Engineer: The target is an acyl carrier protein from Micromonospora, possibly just one domain of it, and the binder is a nanobody. How does the starting design sit?

Target: MPEHPTHPLLTVANFVEVFETCYRSVTRIDRSVAPTDRLQDLRIDSLHLMEILVALEEHYRIRLVDNEEVARVESVSELHHLVAQQLDERAEAA

Starting nanobody: QVQLQESGGGLVQAGGSLRLSCAASGNVSSIFVIGWYRQAPGKEREFVAAISRKGNINYADSVKGRFTISRDNAKNTVYLQMNSLKPEDTAVYYCASENLVYWGQGTQVTVSS

Modelled complex:
Amino acid sequence: MPEHPTHPLLTVANFVEVFETCYRSVTRIDRSVAPTDRLQDLRIDSLHLMEILVALEEHYRIRLVDNEEVARVESVSELHHLVAQQLDERAEAA
Amino acid sequence: QVQLQESGGGLVQAGGSLRLSCAASGNVSSIFVIGWYRQAPGKEREFVAAISRKGNINYADSVKGRFTISRDNAKNTVYLQMNSLKPEDTAVYYCASENLVYWGQGTQVTVSS
């Protein structure tokens, strides 16, 4: 039996769609984002990053801003992984 | 706030076809992925298919080749075309948003042999 993702609605491609929308809303920059893009290369300051994280928290109903692991996230794909982990923890706590 | 409403369920003979619809209303701009789950009596809810706003699609292995998901963004509606139906496909079918917060009320699909 093939291994399935824990959140089949939250593929990296689907996450990138959400991230791009948050990014555009916060920065007003209309650019494509790839999973391998580093957050530091998206030309955002720390306030923009915080606002994007808050938007993602609100969208997914998870904790990101106060999560110690977020400081180690360097790429969009790593952020996706953290979001997926938080959704798993949310589902287990329910 | 988002509301999801399924329709199109019913009774069909094995080998037959049905098309389900999931209409989204409310703050639809906040939804990027709509997916289908199903739950048969006494079983856990299982993933069926999903489609994103840009058209990214994935299917559960059990339905690949038989089910086709599609999306009409102008109508904020997602469709699940179910062909070659089997009795094992009998379940209540739910649509859901990617954050798993918004769910429809479900539509019954019954496949008789």
């Amino acid at each position: 039996m093939p291994e399935h993702p824990t959140h089949p609605l939250l593929t990296v491609a689907n996450f990138v769609e959400v991230f791009e929308t948050c990014y555009r809303s916060v920065t007003r920059i209309d650019r494509s984002v790839a999973p391998t893009d580093r957050l530091q290369d998206l030309r955002i300051d720390s306030l923009h990053l915080m606002e994007i994280l808050v938007a993602l928290e609100e969208h997914y109903r998870i904790r990101l801003v106060d999560n110690e692991e977020v400081a180690r996230v360097e790429s969009v794909s790593e952020l996706h992984h953290l979001v997926a982990q938080q959704l798993d923890e949310r589902a287990e706590a329910a | 706030q988002v509301q999801l409403q399924e329709s199109g369920g019913g009774l069909v003979q094995a080998g037959g076809s049905l098309r389900l619809s999931c209409a989204a209303s409310g703050n639809v701009s906040s939804i990027f992925v709509i997916g289908w789950y199903r739950q048969a009596p006494g079983k856990e809810r299982e993933f069926v298919a999903a489609i994103s706003r840009k058209g990214n699609i994935n299917y559960a292995d059990s339905v690949k080749g038989r089910f086709t998901i599609s999306r009409d963004n102008a109508k904020n509606t997602v469709y699940l075309q179910m062909n070659s139906l089997k009795p094992e496909d009998t379940a209540v079918y739910y649509c859901a948003s990617e954050n798993l917060v918004y769910w429809g009320q479900g539509t019954q699909v019954t496949v008789s042999s």

Analyst: Every structure and outcome here is a computed prediction, with no assay behind it. Numbering runs sequentially along each chain, without an antibody scheme.

In the nanobody's CDR1, F32 rests on the target's helical residues V18, T21 and H59, and V33 on L9 and N14. Framework residues Y37 and F47 cover the target's P8–L9 loop. In CDR2, S52, N56 and the K54 backbone hydrogen-bond to target E17, while K54 forms a salt bridge with E20 and N58 bonds to the P8 backbone. CDR3 residues E98, N99, V101 and Y102 meet the target's H59, Y60, R61 and R90.

Engineer: With that as the baseline, what does N56R/Y102F do?

Analyst: Predicted binding is weaker. R56 replaces a hydrogen bond to target E17 with a salt bridge and also bonds to A13 and N14. F102, lacking tyrosine's hydroxyl, loses the hydrogen bond to target R61. Either change could be responsible, and the added contacts do not rescue the pair.

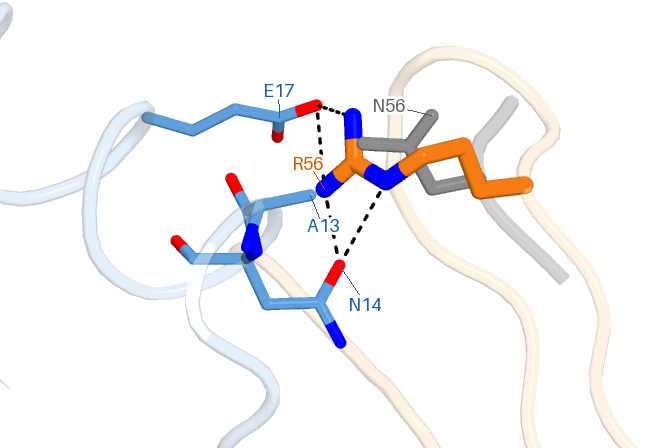
N56R beside target A13, N14 and E17, with the old side chain gray, the new one orange and target residues blue. Only one of the repeated predictions is pictured each time, with dashes for its possible hydrogen bonds; the discussion ignores those that don't recur across predictions.

Engineer: What about A50S/N56T?

Analyst: The pair is expected to reduce affinity sharply. In CDR2, S50 only grazes target L9, as alanine did. T56 no longer hydrogen-bonds to E17, and nanobody N58 loses its bond to the P8 backbone. Threonine may be too short here, though the two changes cannot be separated.

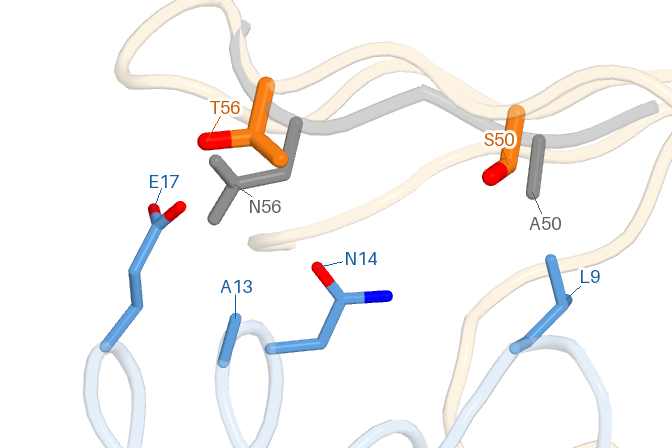
A50S/N56T with target L9, A13, N14 and E17.

Engineer: And Y102E?

Analyst: Predicted binding is essentially unchanged. The hydrogen bond to target R61 becomes a salt bridge. Glutamate suits arginine, but the cost of shedding water may offset the attraction. The baseline stays.

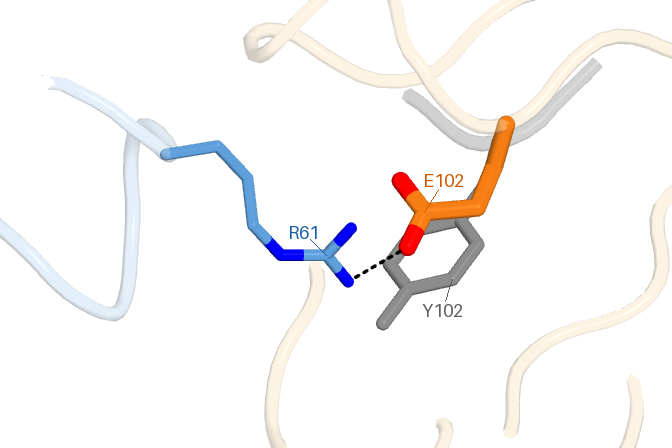
Y102E beside target R61.

Engineer: How does V33A/N99S fare?

Analyst: It is predicted to bind more weakly. A33 gives up valine's packing on target L9 and N14. S99 still lies against Y60 and keeps its backbone bond to R90, but loses the bond to the H59 backbone. Nanobody S52 also lets go of E17. Despite small gains elsewhere, the shorter side chains probably fit less closely.

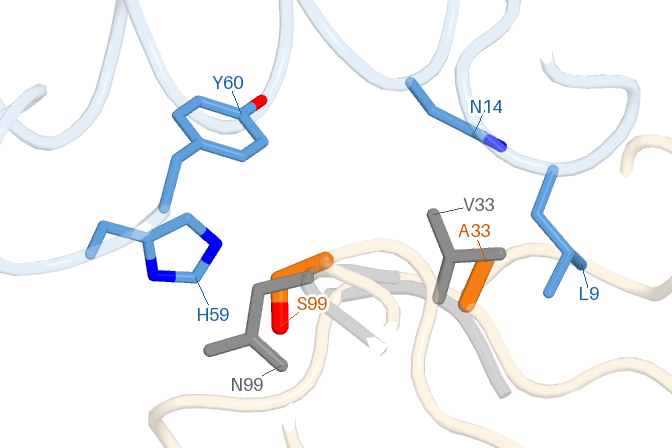
V33A/N99S among target L9, N14, H59 and Y60.

Engineer: What happens with G35D/Y102F?

Analyst: It is far inferior by the score, and its placement is too uncertain to read contacts from. In the baseline, nanobody G35 lies just within reach of target L9. A charged group beside that leucine could be costly, but this is conjecture, and position 102 changes too.

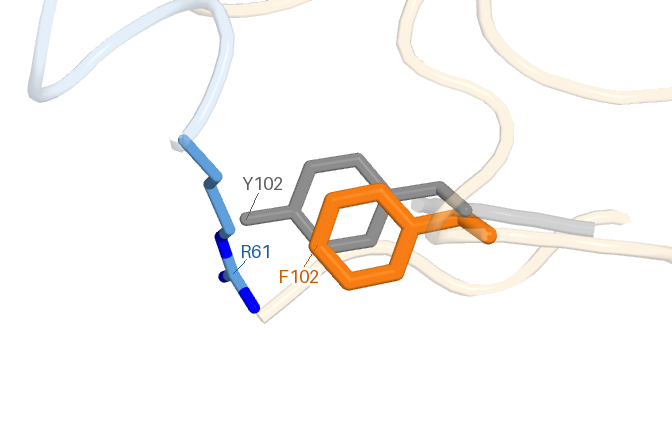
Y102F with target R61.

Engineer: What does N56M do alone?

Analyst: The change is predicted to destabilize the complex. Methionine leans on target A13 but gives up the hydrogen bond to E17. Since the arginine and threonine variants also fall behind, albeit with other changes, asparagine's compact, neutral amide seems the best fit of those tried.

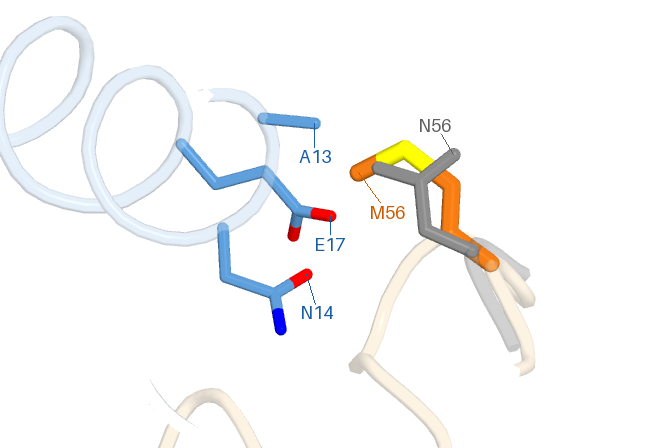
N56M near target A13, N14 and E17.

Engineer: How about S30D/N58D?

Analyst: Predicted binding weakens. Position 30 in CDR1 hardly reaches target H59 either way. D58 loses the bond to the P8 backbone and merely brushes T11, plausibly because aspartate cannot donate a hydrogen bond as asparagine does. A new backbone bond from nanobody L100 to target R90 does not compensate.

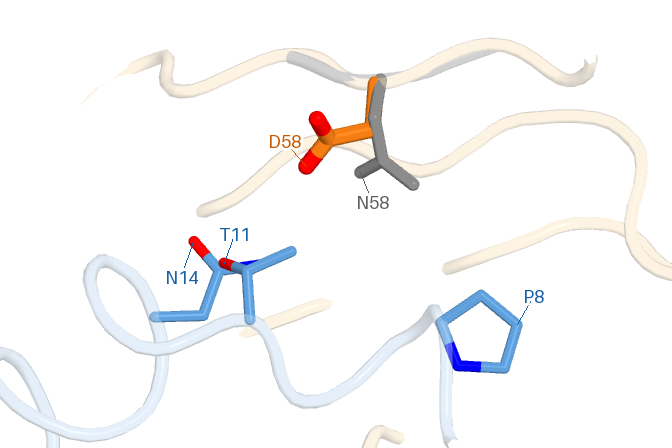
N58D near target P8, T11 and N14.

Engineer: What comes of F32I/K54R?

Analyst: This design is predicted to bind more tightly and becomes the baseline. I32 keeps target V18 and T21, with its packing shifted from H59 toward E17. R54 preserves lysine's contacts with E17 and E20, though it approaches the target's like-charged R24. Nanobody R53 gains a backbone bond to E17, and E98 packs against H59. The smaller isoleucine may let the loops settle closer, but this step alone cannot assign credit.

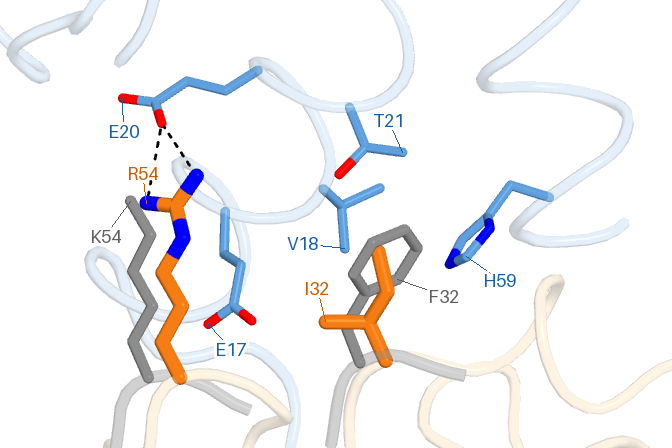
F32I/K54R against target E17, V18, E20, T21 and H59.

Engineer: What is the effect of E98A?

Analyst: Predicted binding is much weaker. Alanine touches target L9 but loses both the hydrogen bond and the packing with H59. As the only change, it suggests that a polar partner for that histidine matters greatly.

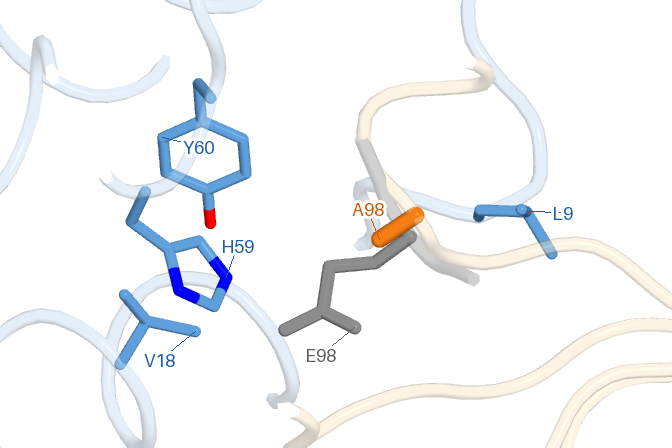
E98A among target L9, V18, H59 and Y60.

Engineer: And R54I/L100I?

Analyst: Together they are predicted to destabilize the complex severely. I54 keeps the backbone bond and packing with target E17 but cannot form the E20 salt bridge. I100, like leucine, only skims H7 and R90. The lost charge pair is the most visible explanation, although it is not isolated.

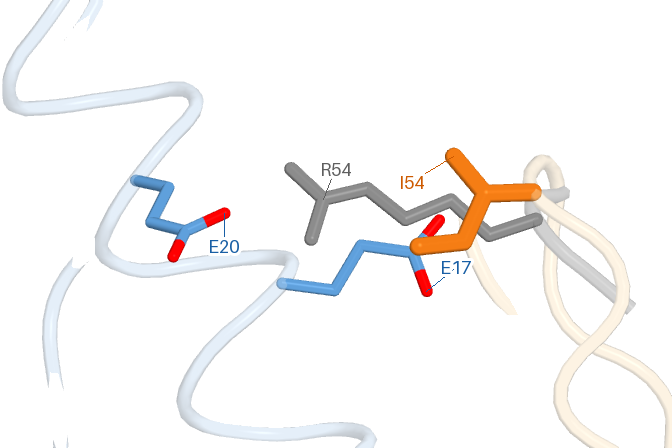
R54I beside target E17 and E20.

Engineer: What does L100Y/Y102E give?

Analyst: It is expected to enhance affinity, and both changes enter the baseline. Where leucine made glancing contact, Y100 packs against target H7, L9 and L87 and hydrogen-bonds to the L9 backbone. E102 forms a salt bridge with R61. Since Y102E alone was neutral earlier, the gain probably comes from tyrosine, whose ring fills space while offering a polar tip.

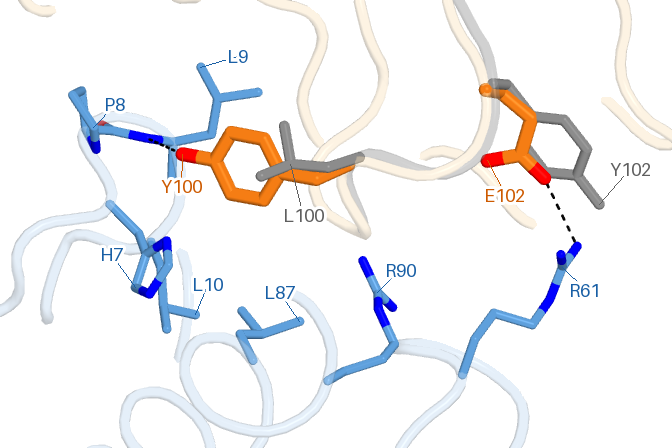
L100Y/Y102E with target H7, L9, R61, L87 and R90.

Engineer: How does E98D compare?

Analyst: Predicted binding is stronger, so D98 is carried forward. It keeps the hydrogen bond and packing with target H59 and adds contact with L9. Meanwhile nanobody V33 loses L9, and N99 loses its bond to the H59 backbone. The contacts alone do not explain the gain; perhaps the shorter acid fits with less strain.

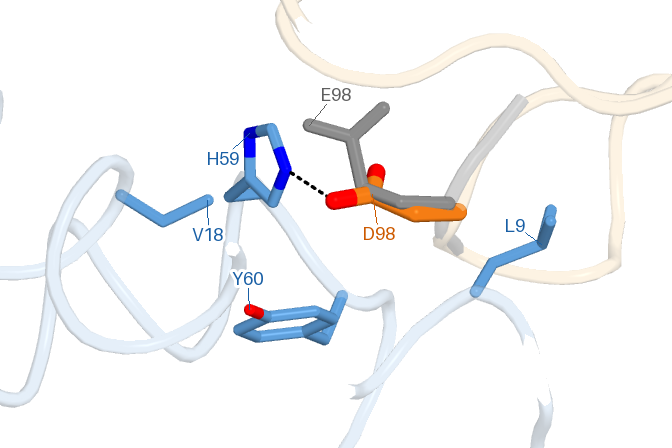
E98D among target L9, V18, H59 and Y60.

Engineer: What about R54K?

Analyst: Expected affinity stays about level, and R54 remains. Lysine makes the same contacts with target E17 and the same salt bridge with E20. Either positive residue seems to serve, which points to F32I as the likelier source of the earlier pair's gain.

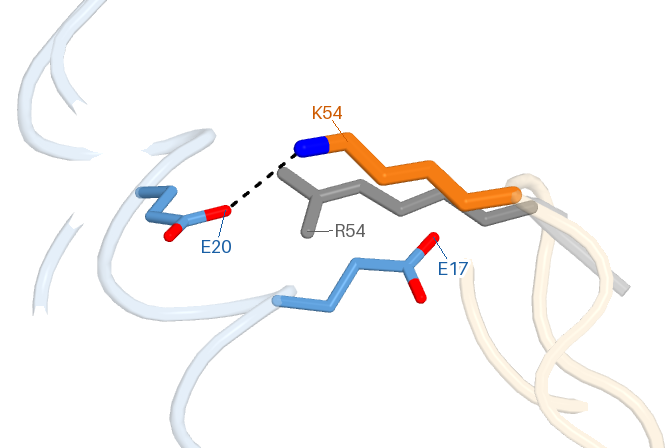
R54K beside target E17 and E20.

Engineer: And R54K/N99D?

Analyst: This pair is predicted to bind far more weakly. K54 again keeps its contacts and was neutral alone, so N99D is the probable cause. D99 retains the backbone bond to target R90 and forms a salt bridge with R61, but stops packing on Y60, while nanobody E102 loses its own bridge to R61. The two acids may compete for one arginine.

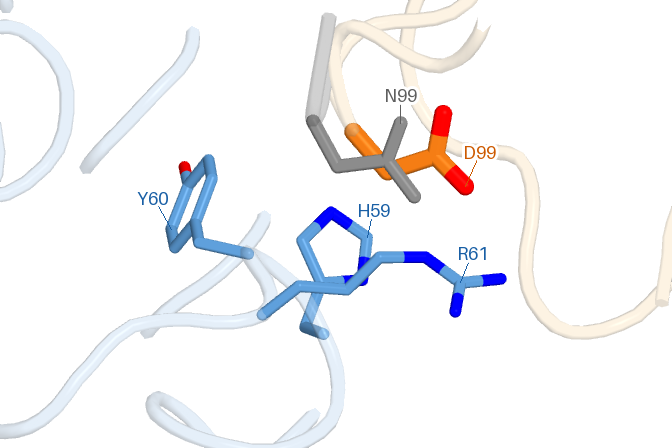
N99D near target H59, Y60 and R61.

Engineer: What happens with N99K/Y100L?

Analyst: A large drop in affinity is expected. K99 lies against target H59, abandoning Y60, R61 and R90. L100 loses tyrosine's packing and hydrogen bond and only grazes target H4. Nanobody I32 also loses T21 and H59, and N56 loses E17, so the binder appears to shift. Lysine near two target arginines and the missing ring could both contribute.

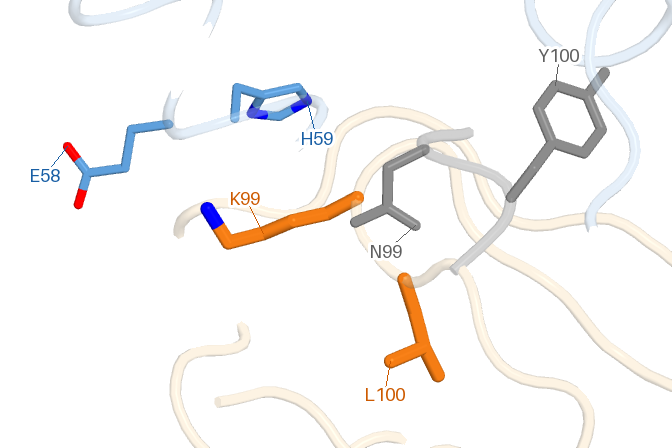
N99K/Y100L near target E58 and H59, with the old binder laid onto the new pose.

Engineer: What does D98N do?

Analyst: It is inferior by the score, so D98 stays. N98 keeps the packing on target L9 and H59 and the hydrogen bond to H59, and nanobody N99 even regains its bond to the H59 backbone. The contacts do not account for the loss. With size nearly unchanged, the negative charge itself probably helps.

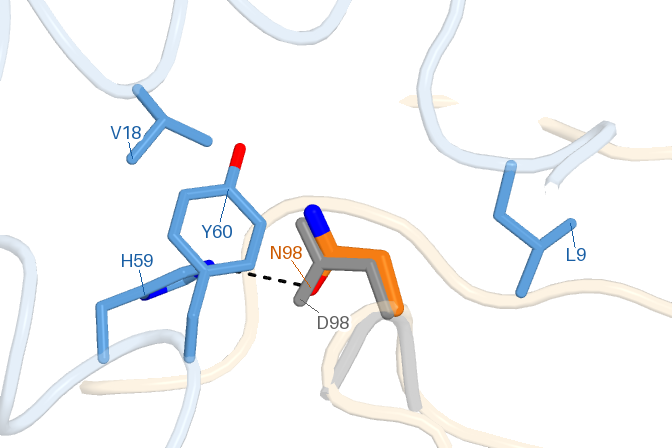
D98N among target L9, V18, H59 and Y60.

Engineer: Which design is best overall?

Analyst: The one carrying F32I/K54R/E98D/L100Y/Y102E. Its predicted binding is far stronger than the starting design's, and its interface is modelled with confidence.

Final nanobody: QVQLQESGGGLVQAGGSLRLSCAASGNVSSIIVIGWYRQAPGKEREFVAAISRRGNINYADSVKGRFTISRDNAKNTVYLQMNSLKPEDTAVYYCASDNYVEWGQGTQVTVSS

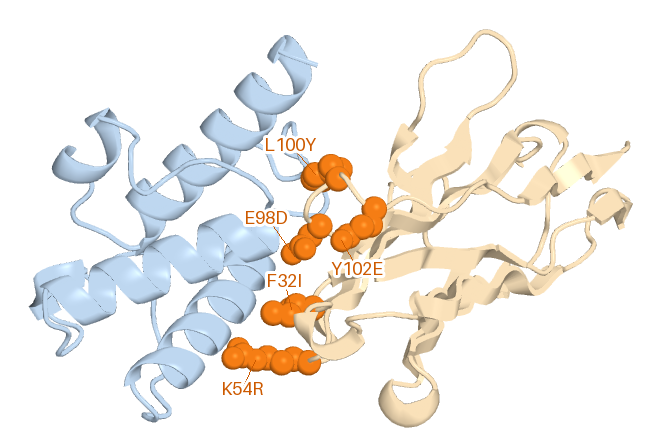
The final complex, with the target pale blue, the binder pale orange and side chains that differ from the start as orange spheres.

Engineer: What does this target want from a binder?

Analyst: In CDR3, the predictions favor an acid at 98 facing target H59, with aspartate ahead of glutamate and asparagine. They favor tyrosine at 100 against H7, L9 and L87, and asparagine at 99 along Y60 and R61. Position 102 accepts tyrosine or glutamate as a partner for R61.

In CDR2, they favor arginine or lysine at 54 for target E20, asparagine at 56 joining S52 and the loop backbone around E17, and asparagine at 58. Nonpolar packing completes the interface: binder I32 sits on target V18, T21 and H59, V33 on N14, and Y37 and F47 on the P8–L9 loop.

The predictions argue against removing the acid at 98, putting methionine at 56 or adding an acid at 99. Less certainly, because they come only in pairs, they disfavor losing the positive charge at 54, lysine at 99, smaller residues at 33 and 99, phenylalanine at 102 and aspartate at 35 or 58. A new salt bridge is not enough by itself to improve predicted binding; the favored side chains fit their own site while leaving the main anchors on E17 and H59 in place.